The starting design was a nanobody directed at a universal stress protein from Haladaptatus.

Target: MQLLVPVDGSKPSMDAVQYATELVHCYDARLEVVHFRGEKSDIGKEVLTKAREILDKENVDADLRVEINPELDFRPGNRIGNLIIQLVEENEYDHVIMGHHGKGAVDNAIIGSATRRVSRAGTVPVTIIP

Starting design: QVQLQESGGGLVQAGGSLRLSCAASGTLIRLYIAGWYRQAPGKERELVASILPNGRAFYADSVKGRFTISRDNAKNTVYLQMNSLKPEDTAVYYCAVIRPIISLDDGETEYWGQGTQVTVSS

Here is the predicted structure of the unmutated complex.
Amino acid sequence: MQLLVPVDGSKPSMDAVQYATELVHCYDARLEVVHFRGEKSDIGKEVLTKAREILDKENVDADLRVEINPELDFRPGNRIGNLIIQLVEENEYDHVIMGHHGKGAVDNAIIGSATRRVSRAGTVPVTIIP
Amino acid sequence: QVQLQESGGGLVQAGGSLRLSCAASGTLIRLYIAGWYRQAPGKERELVASILPNGRAFYADSVKGRFTISRDNAKNTVYLQMNSLKPEDTAVYYCAVIRPIISLDDGETEYWGQGTQVTVSS
């Protein structure tokens, strides 16, 4: 069972990491945490460090990575959902766990564009963490 | 040890052309996302153009149609062809390469050249 958790350092994305650790405890599961950026990786390592702290506290082993894609320099929110769908298609993840919004959300009651895009694709089960 | 050496900058009149070169050593440039960035005095550094390992290129709106990024894998070199230059293009131009996938345990993940001055006179 392979779980994917996209993160951007926001509280909902970190709550998604926390929730995924509960699933790992219940199943024989492999967890991957991914962060997307258009350029420069140093800030991306800081986001992954936050996720690592949660994983270490919960005694969960996971792969953590930053993927760089310059397309995100045009409209980051519009492209992140497509990148997640592409990863799912290429790597056969069984489940995606996402926060209901990311950084820069104006209204917490509105599902973020990446989360909405992935949910509507219908290619993989998605859990949305409020 | 990865090193990037820019060349081809200089003084040119508005409407003119320059070709910037970025020669890489210590690695294969085709394995990276390669890009050209520029910084004018008092401004933040900005992405001008980038090229992926698969050859796709992306451009800032301000240079689309005037600039072309390309890569010569045999020479391990990335180019920026700059046409129809404007005084607003005056800046220090930097070549950079960035690994497309980075983990927490990776060492140096990006490399930068020292920069080359481009000055466009009216």

Residues are numbered sequentially along each chain, without an antibody numbering scheme. The binder's CDR3 lay along the target strand L64–I68 and reached the helix carrying K45, L48 and R52, while CDR1 and CDR2 gathered around target I68, P70, E71 and F74. All structures and effects here came from comparing computed models, and none was measured.

## Round 1: S103N/T109I

In CDR3, S103 grazed target L64 and R65, and T109 had no consistent partner. Judged against the starting design, the variant's predicted hold was far looser. No reliable pose emerged, and the old contacts do not explain why.

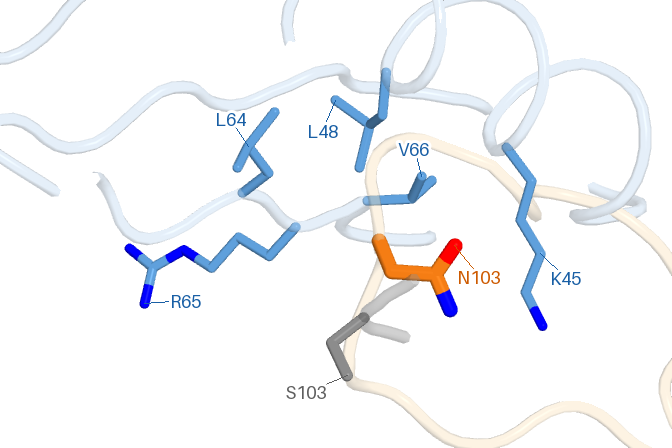
S103N overlaid on the earlier pose near target L64 and R65, with the old side chain gray, the new one orange and target residues blue. Here and below, any dashes link polar atoms that lie close in one sampled model; the text goes by what most predictions agree on, which may be fewer bonds.

## Round 2: I102N

I102 in CDR3 packed against target I68 and formed a backbone hydrogen bond with V66. I102N left a much weaker predicted binder, with no dependable placement. Asparagine keeps the backbone groups, so losing the hydrophobic side chain was the likelier problem.

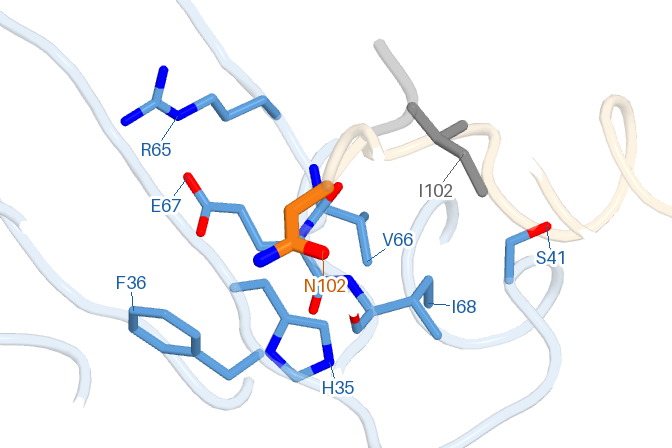
I102N overlaid on the earlier pose near target V66 and I68.

## Round 3: R56Y

R56 in CDR2 formed a salt bridge with target E71. With R56Y, the binder was predicted to bind more readily, and it became the current lead. Tyrosine made no persistent contact, so the contacts leave the gain unexplained. Exposed salt bridges often contribute little, because water competes for both charges.

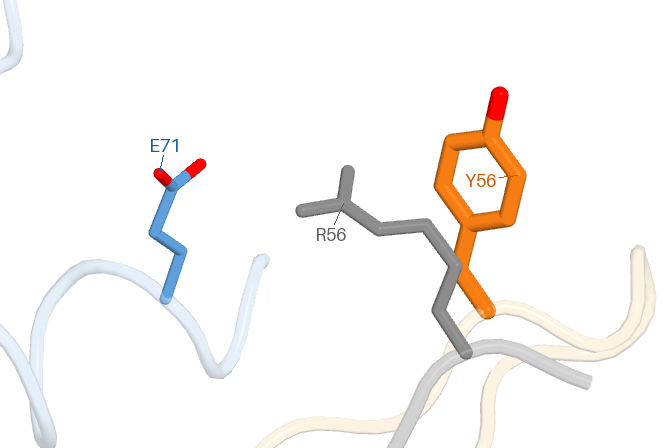
R56Y beside target E71.

## Round 4: L52I/I98V

Binder L52 in CDR2 rested on target P70, and I98 in CDR3 on target I68. Carrying both mutations, the modelled complex appeared less stable than the current lead. The binder adopted a different pose, with I52 on target F74 and V98 on P76 and R79. Reshaping both side chains may have spoiled the original fit.

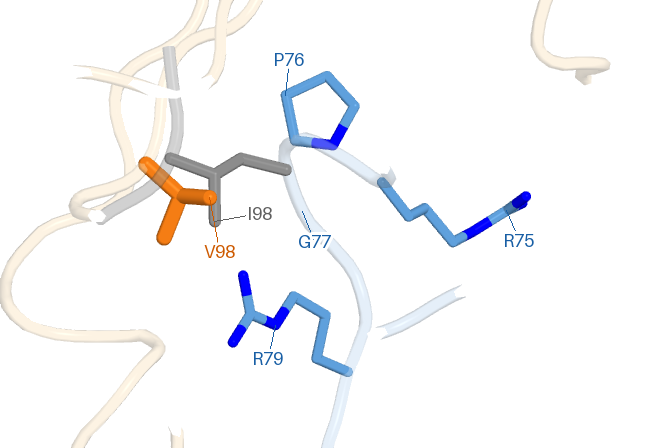
I98V near target P76 and R79, with the old binder overlaid on the new pose.

## Round 5: I98V

This mutation alone removed one carbon from the side chain touching target I68. Introduced into the current lead, it produced a large predicted loss in binding and no trustworthy pose. In this background, the extra packing probably helped hold CDR3 in place.

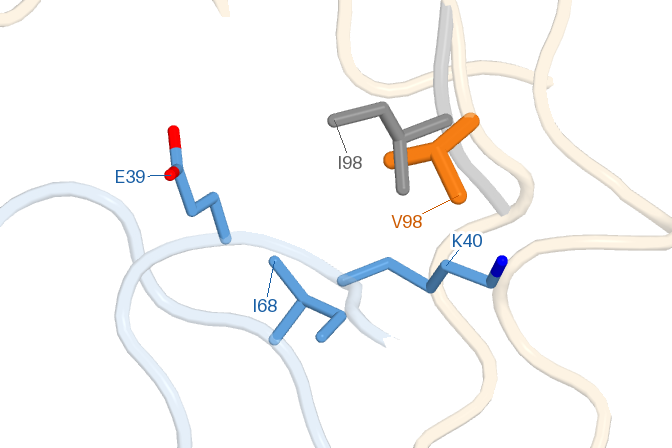
I98V overlaid on the earlier pose near target E39 and I68.

## Round 6: I98V/I102P

Both CDR3 isoleucines touched target I68, and I102 also paired with the V66 backbone. The variant showed far poorer predicted binding and could not be placed reliably. Proline lacks the amide hydrogen used in strand pairing, but I98V alone had already been very costly, so proline's share is unknown.

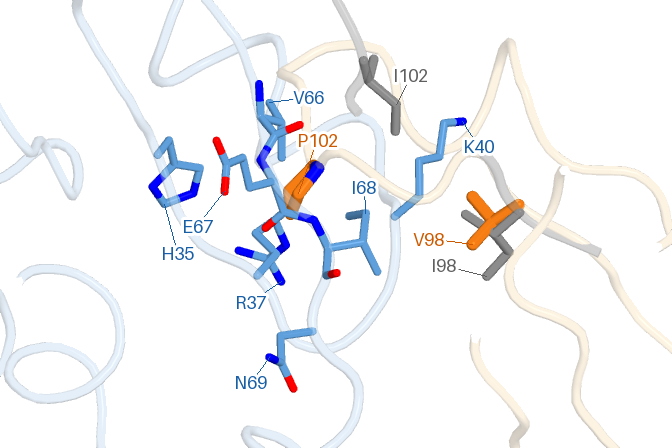
I98V/I102P overlaid on the earlier pose near target V66 and I68.

## Round 7: I33Y

I33 in CDR1 sat against target I68 and P70. Beside the current lead, this variant's modelled hold was much looser, and its position was uncertain. A broad ring with a polar tip probably suited this nonpolar patch less than a compact aliphatic side chain.

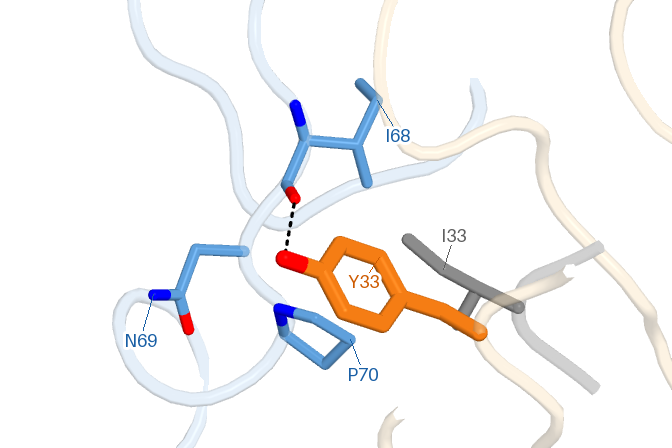
I33Y near target I68 and P70.

## Round 8: I98V/L104E

In CDR3, I98 touched target I68, while L104 lay against target K45, L48 and R52. The pair left a far stronger predicted binder, which became the current lead, retaining Y56.

E104 formed a salt bridge with target R52 and packed against L48 and L64. V98 touched target E39 and I68. Elsewhere, framework L47 gained contacts with target E39 and D73, and binder S50 gained a hydrogen bond to E39.

Glutamate plausibly suited this helix because its carbon stem can cover leucines while its charge meets arginine. Adding L104E reversed the loss seen with I98V alone, but it was never tried by itself, so whether valine helped remains open.

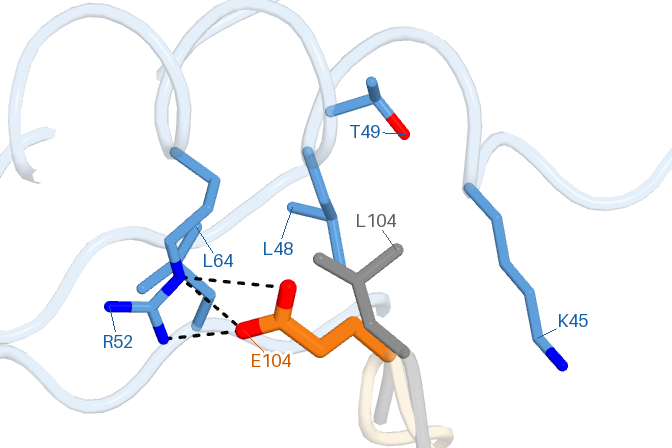
L104E near target K45, L48, R52 and L64.

## Round 9: S50M

S50 in CDR2 hydrogen-bonded to target E39 and touched P70 and F74. With methionine there, the binder was expected to bind far less readily, and no convincing pose was found. Methionine lacks the hydroxyl and probably crowded the site too.

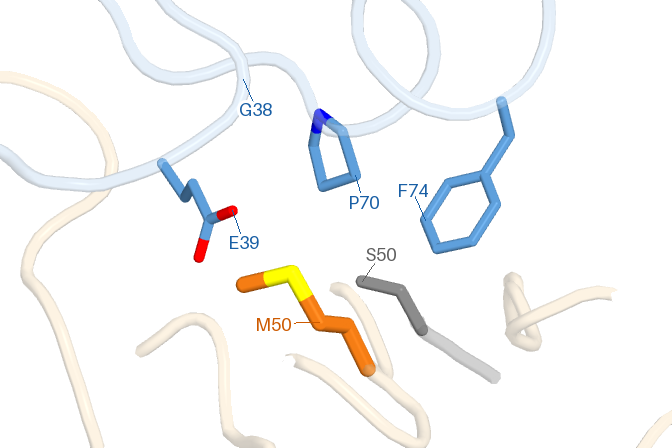
S50M near target E39, P70 and F74.

## Round 10: F58H/V98A

F58 in CDR2 covered target P70, E71 and F74, and V98 met E39 and I68. Carrying these mutations, the predicted complex appeared much less stable than the current lead, with no well-defined arrangement. Both reduced hydrophobic surface, and either could have been responsible.

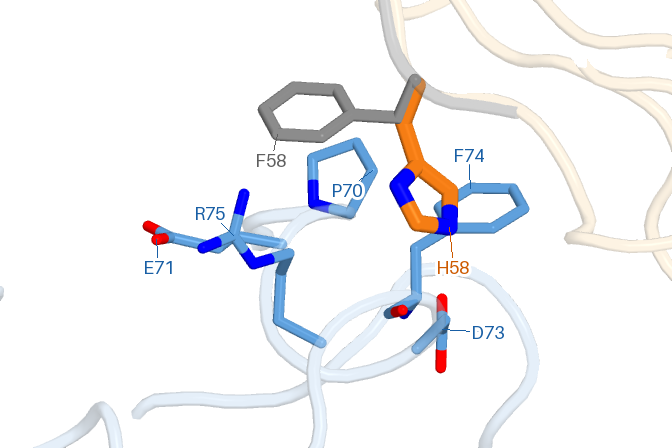
F58H overlaid on the earlier pose near target P70, E71 and F74.

## Round 11: L31N/S103Y

L31 in CDR1 had no regular target contact, and S103 only brushed target K45 and L64. Together the mutations produced a large loss in computed binding and left the pose uncertain. Tyrosine may have crowded the target strand, or asparagine may have unsettled CDR1.

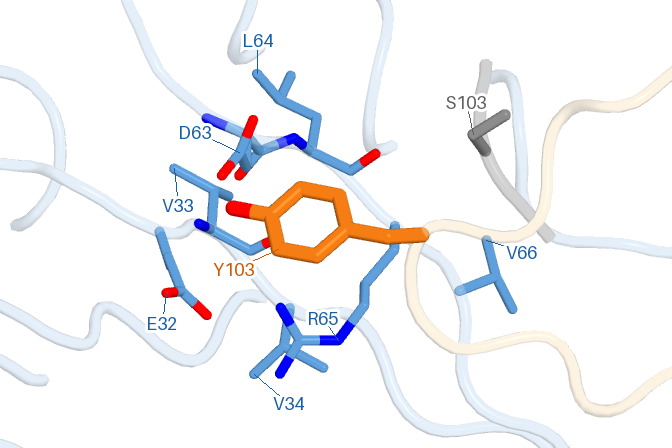
S103Y overlaid on the earlier pose near target L64, R65 and V66.

## Round 12: V98F

Binder V98 packed against target E39 and I68. The V98F variant showed much poorer modelled binding. F98 kept E39 but lost I68, binder L47 left E39, and S50 left F74. Binder Y37 gained a hydrogen bond to E39, while binder K64 came near the like-charged target R75. The ring was probably too bulky to preserve the fit.

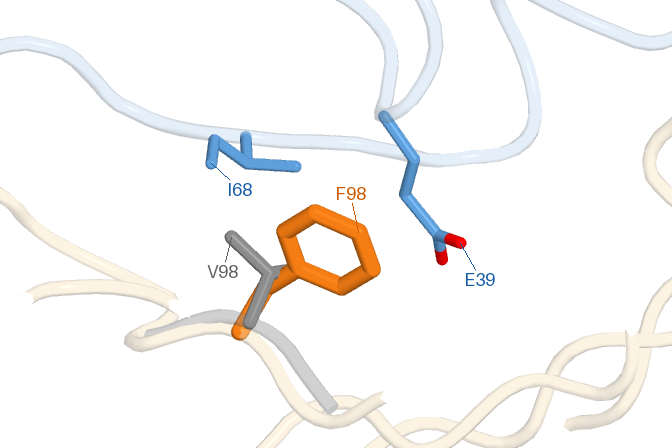
V98F near target E39 and I68.

## Round 13: G35M

G35 in CDR1 lay just within reach of target E39. Against the current lead, the variant's predicted grip was far looser. M35 found no lasting partner. Binder Y37 gained a hydrogen bond to E39, but L47 and S50 lost their contacts with it, and S50 also left F74. Glycine had probably left the room that E39 needed.

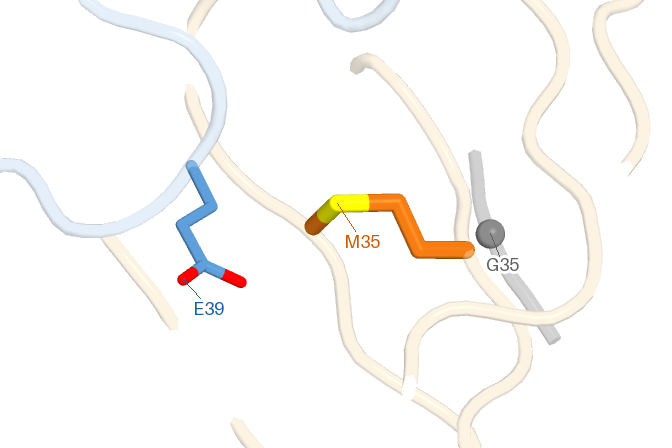
G35M near target E39.

## Round 14: G35L/F58K

Binder G35 bordered target E39, and F58 lay over P70, E71 and F74. These mutations left a much weaker predicted binder without a credible pose. Leucine may have crowded E39, and lysine removed an aromatic face, but their effects cannot be separated.

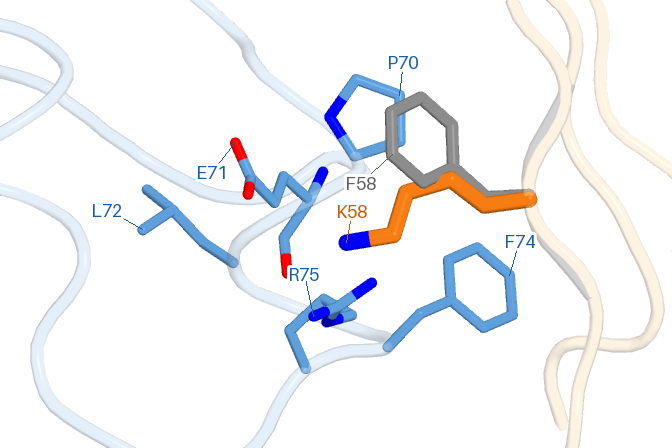
F58K overlaid on the earlier pose near target P70, E71 and F74.

## Round 15: D106G

D106 in CDR3 made a backbone hydrogen bond to target K45. With D106G, the binder was predicted to bind less readily. That bond survived, so the contacts give no explanation. Glycine may have loosened the loop or removed a useful charge near the lysine.

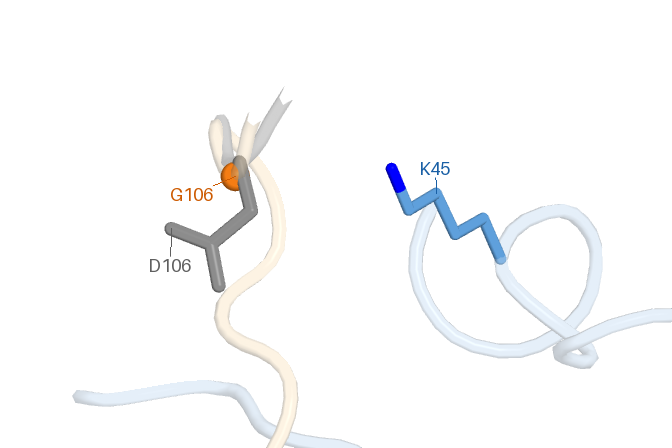
D106G beside target K45.

## Round 16: I33H

Binder I33 still rested on target I68 and P70. Carrying histidine there, the computed complex appeared far less stable than the current lead and had no reliable pose. As with tyrosine, a flat, partly polar side chain seemed ill suited to this patch.

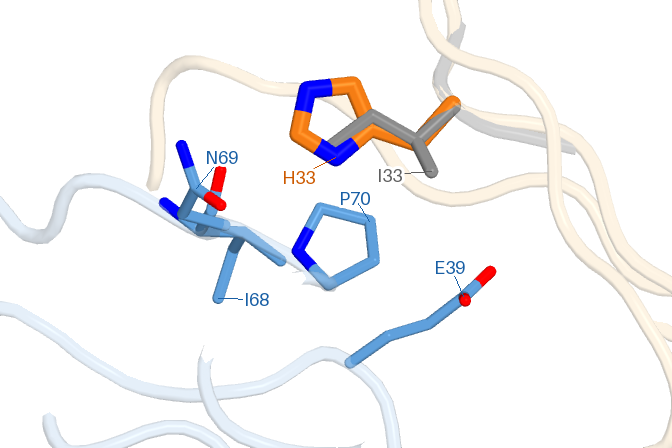
I33H overlaid on the earlier pose near target I68 and P70.

## Round 17: S50A

Binder S50 offered its hydroxyl to target E39 and touched P70 and F74. S50A produced a large predicted loss in binding. A50 retained only P70 and binder L47 lost E39, although I102 gained a contact with target K40. Since both a smaller and a larger replacement fared badly, the hydroxyl probably mattered.

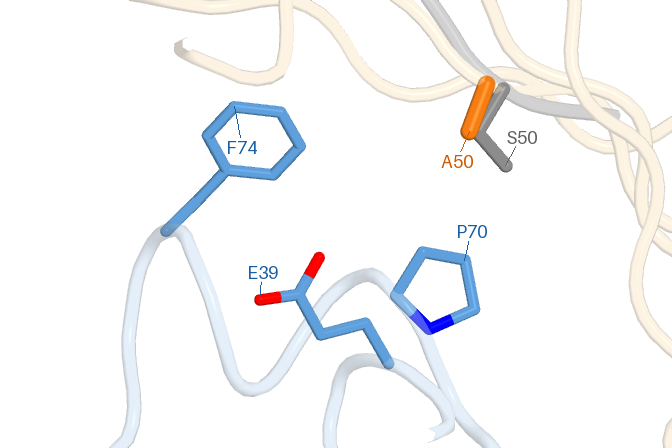
S50A near target E39, P70 and F74.

## Round 18: I102L

Binder I102 packed against target I43 and I68 and paired with the V66 backbone. The I102L variant showed far poorer predicted binding. Leucine kept all these contacts and added packing on V66, so they do not explain the drop. Isoleucine's β-branching may better support an extended backbone.

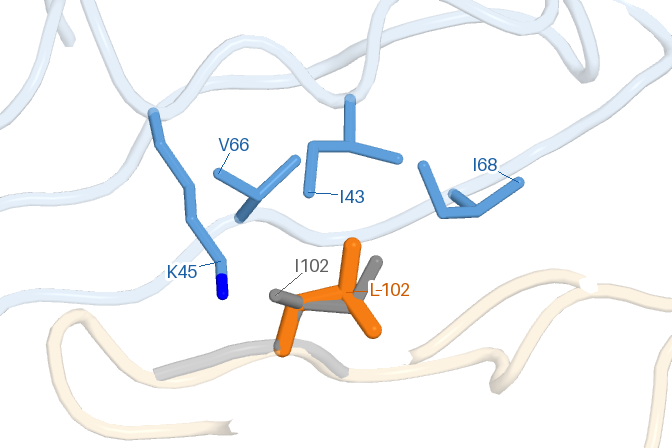
I102L near target I43, V66 and I68.

## The resulting design

The best design was the round 8 lead, carrying R56Y/I98V/L104E. Its modelled interface was well defined, and its predicted binding was far better than at the start.

Final design: QVQLQESGGGLVQAGGSLRLSCAASGTLIRLYIAGWYRQAPGKERELVASILPNGYAFYADSVKGRFTISRDNAKNTVYLQMNSLKPEDTAVYYCAVVRPIISEDDGETEYWGQGTQVTVSS

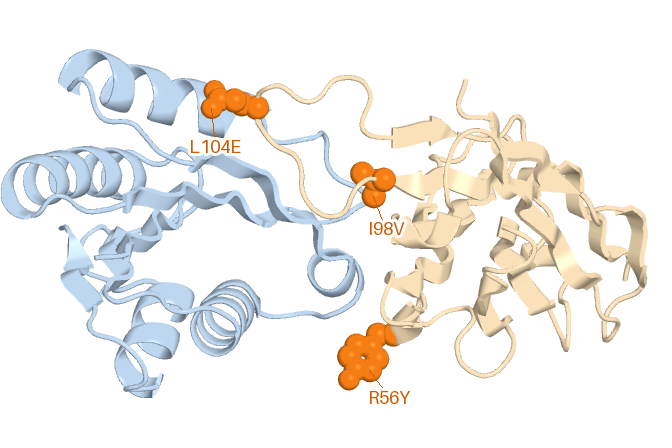
The final complex, with the target pale blue, the binder pale orange and the mutated side chains as orange spheres.

## What this target wants

The predictions favored a CDR3 paired with the target strand, through the backbones of binder P100 and I102 with target I68 and V66. Around target I68, P70 and F74 they favored closely fitting hydrophobic side chains: isoleucine at binder positions 33 and 102, and valine at 98 when accompanied by E104. Binder L47, L52 and F58 completed this surface, though none was changed alone.

Polar groups were favored at particular places: glutamate at binder 104 facing target R52, aspartate at 106 near K45, and serine at 50 for E39, with glycine at 35 apparently leaving room. The salt bridge to target E71 was dispensable, with tyrosine preferred at binder 56.

The models argued against rings at binder 33 or 98, added bulk at 35 or 50, and loss of the S50 hydroxyl. At 102, even leucine was a poor substitute.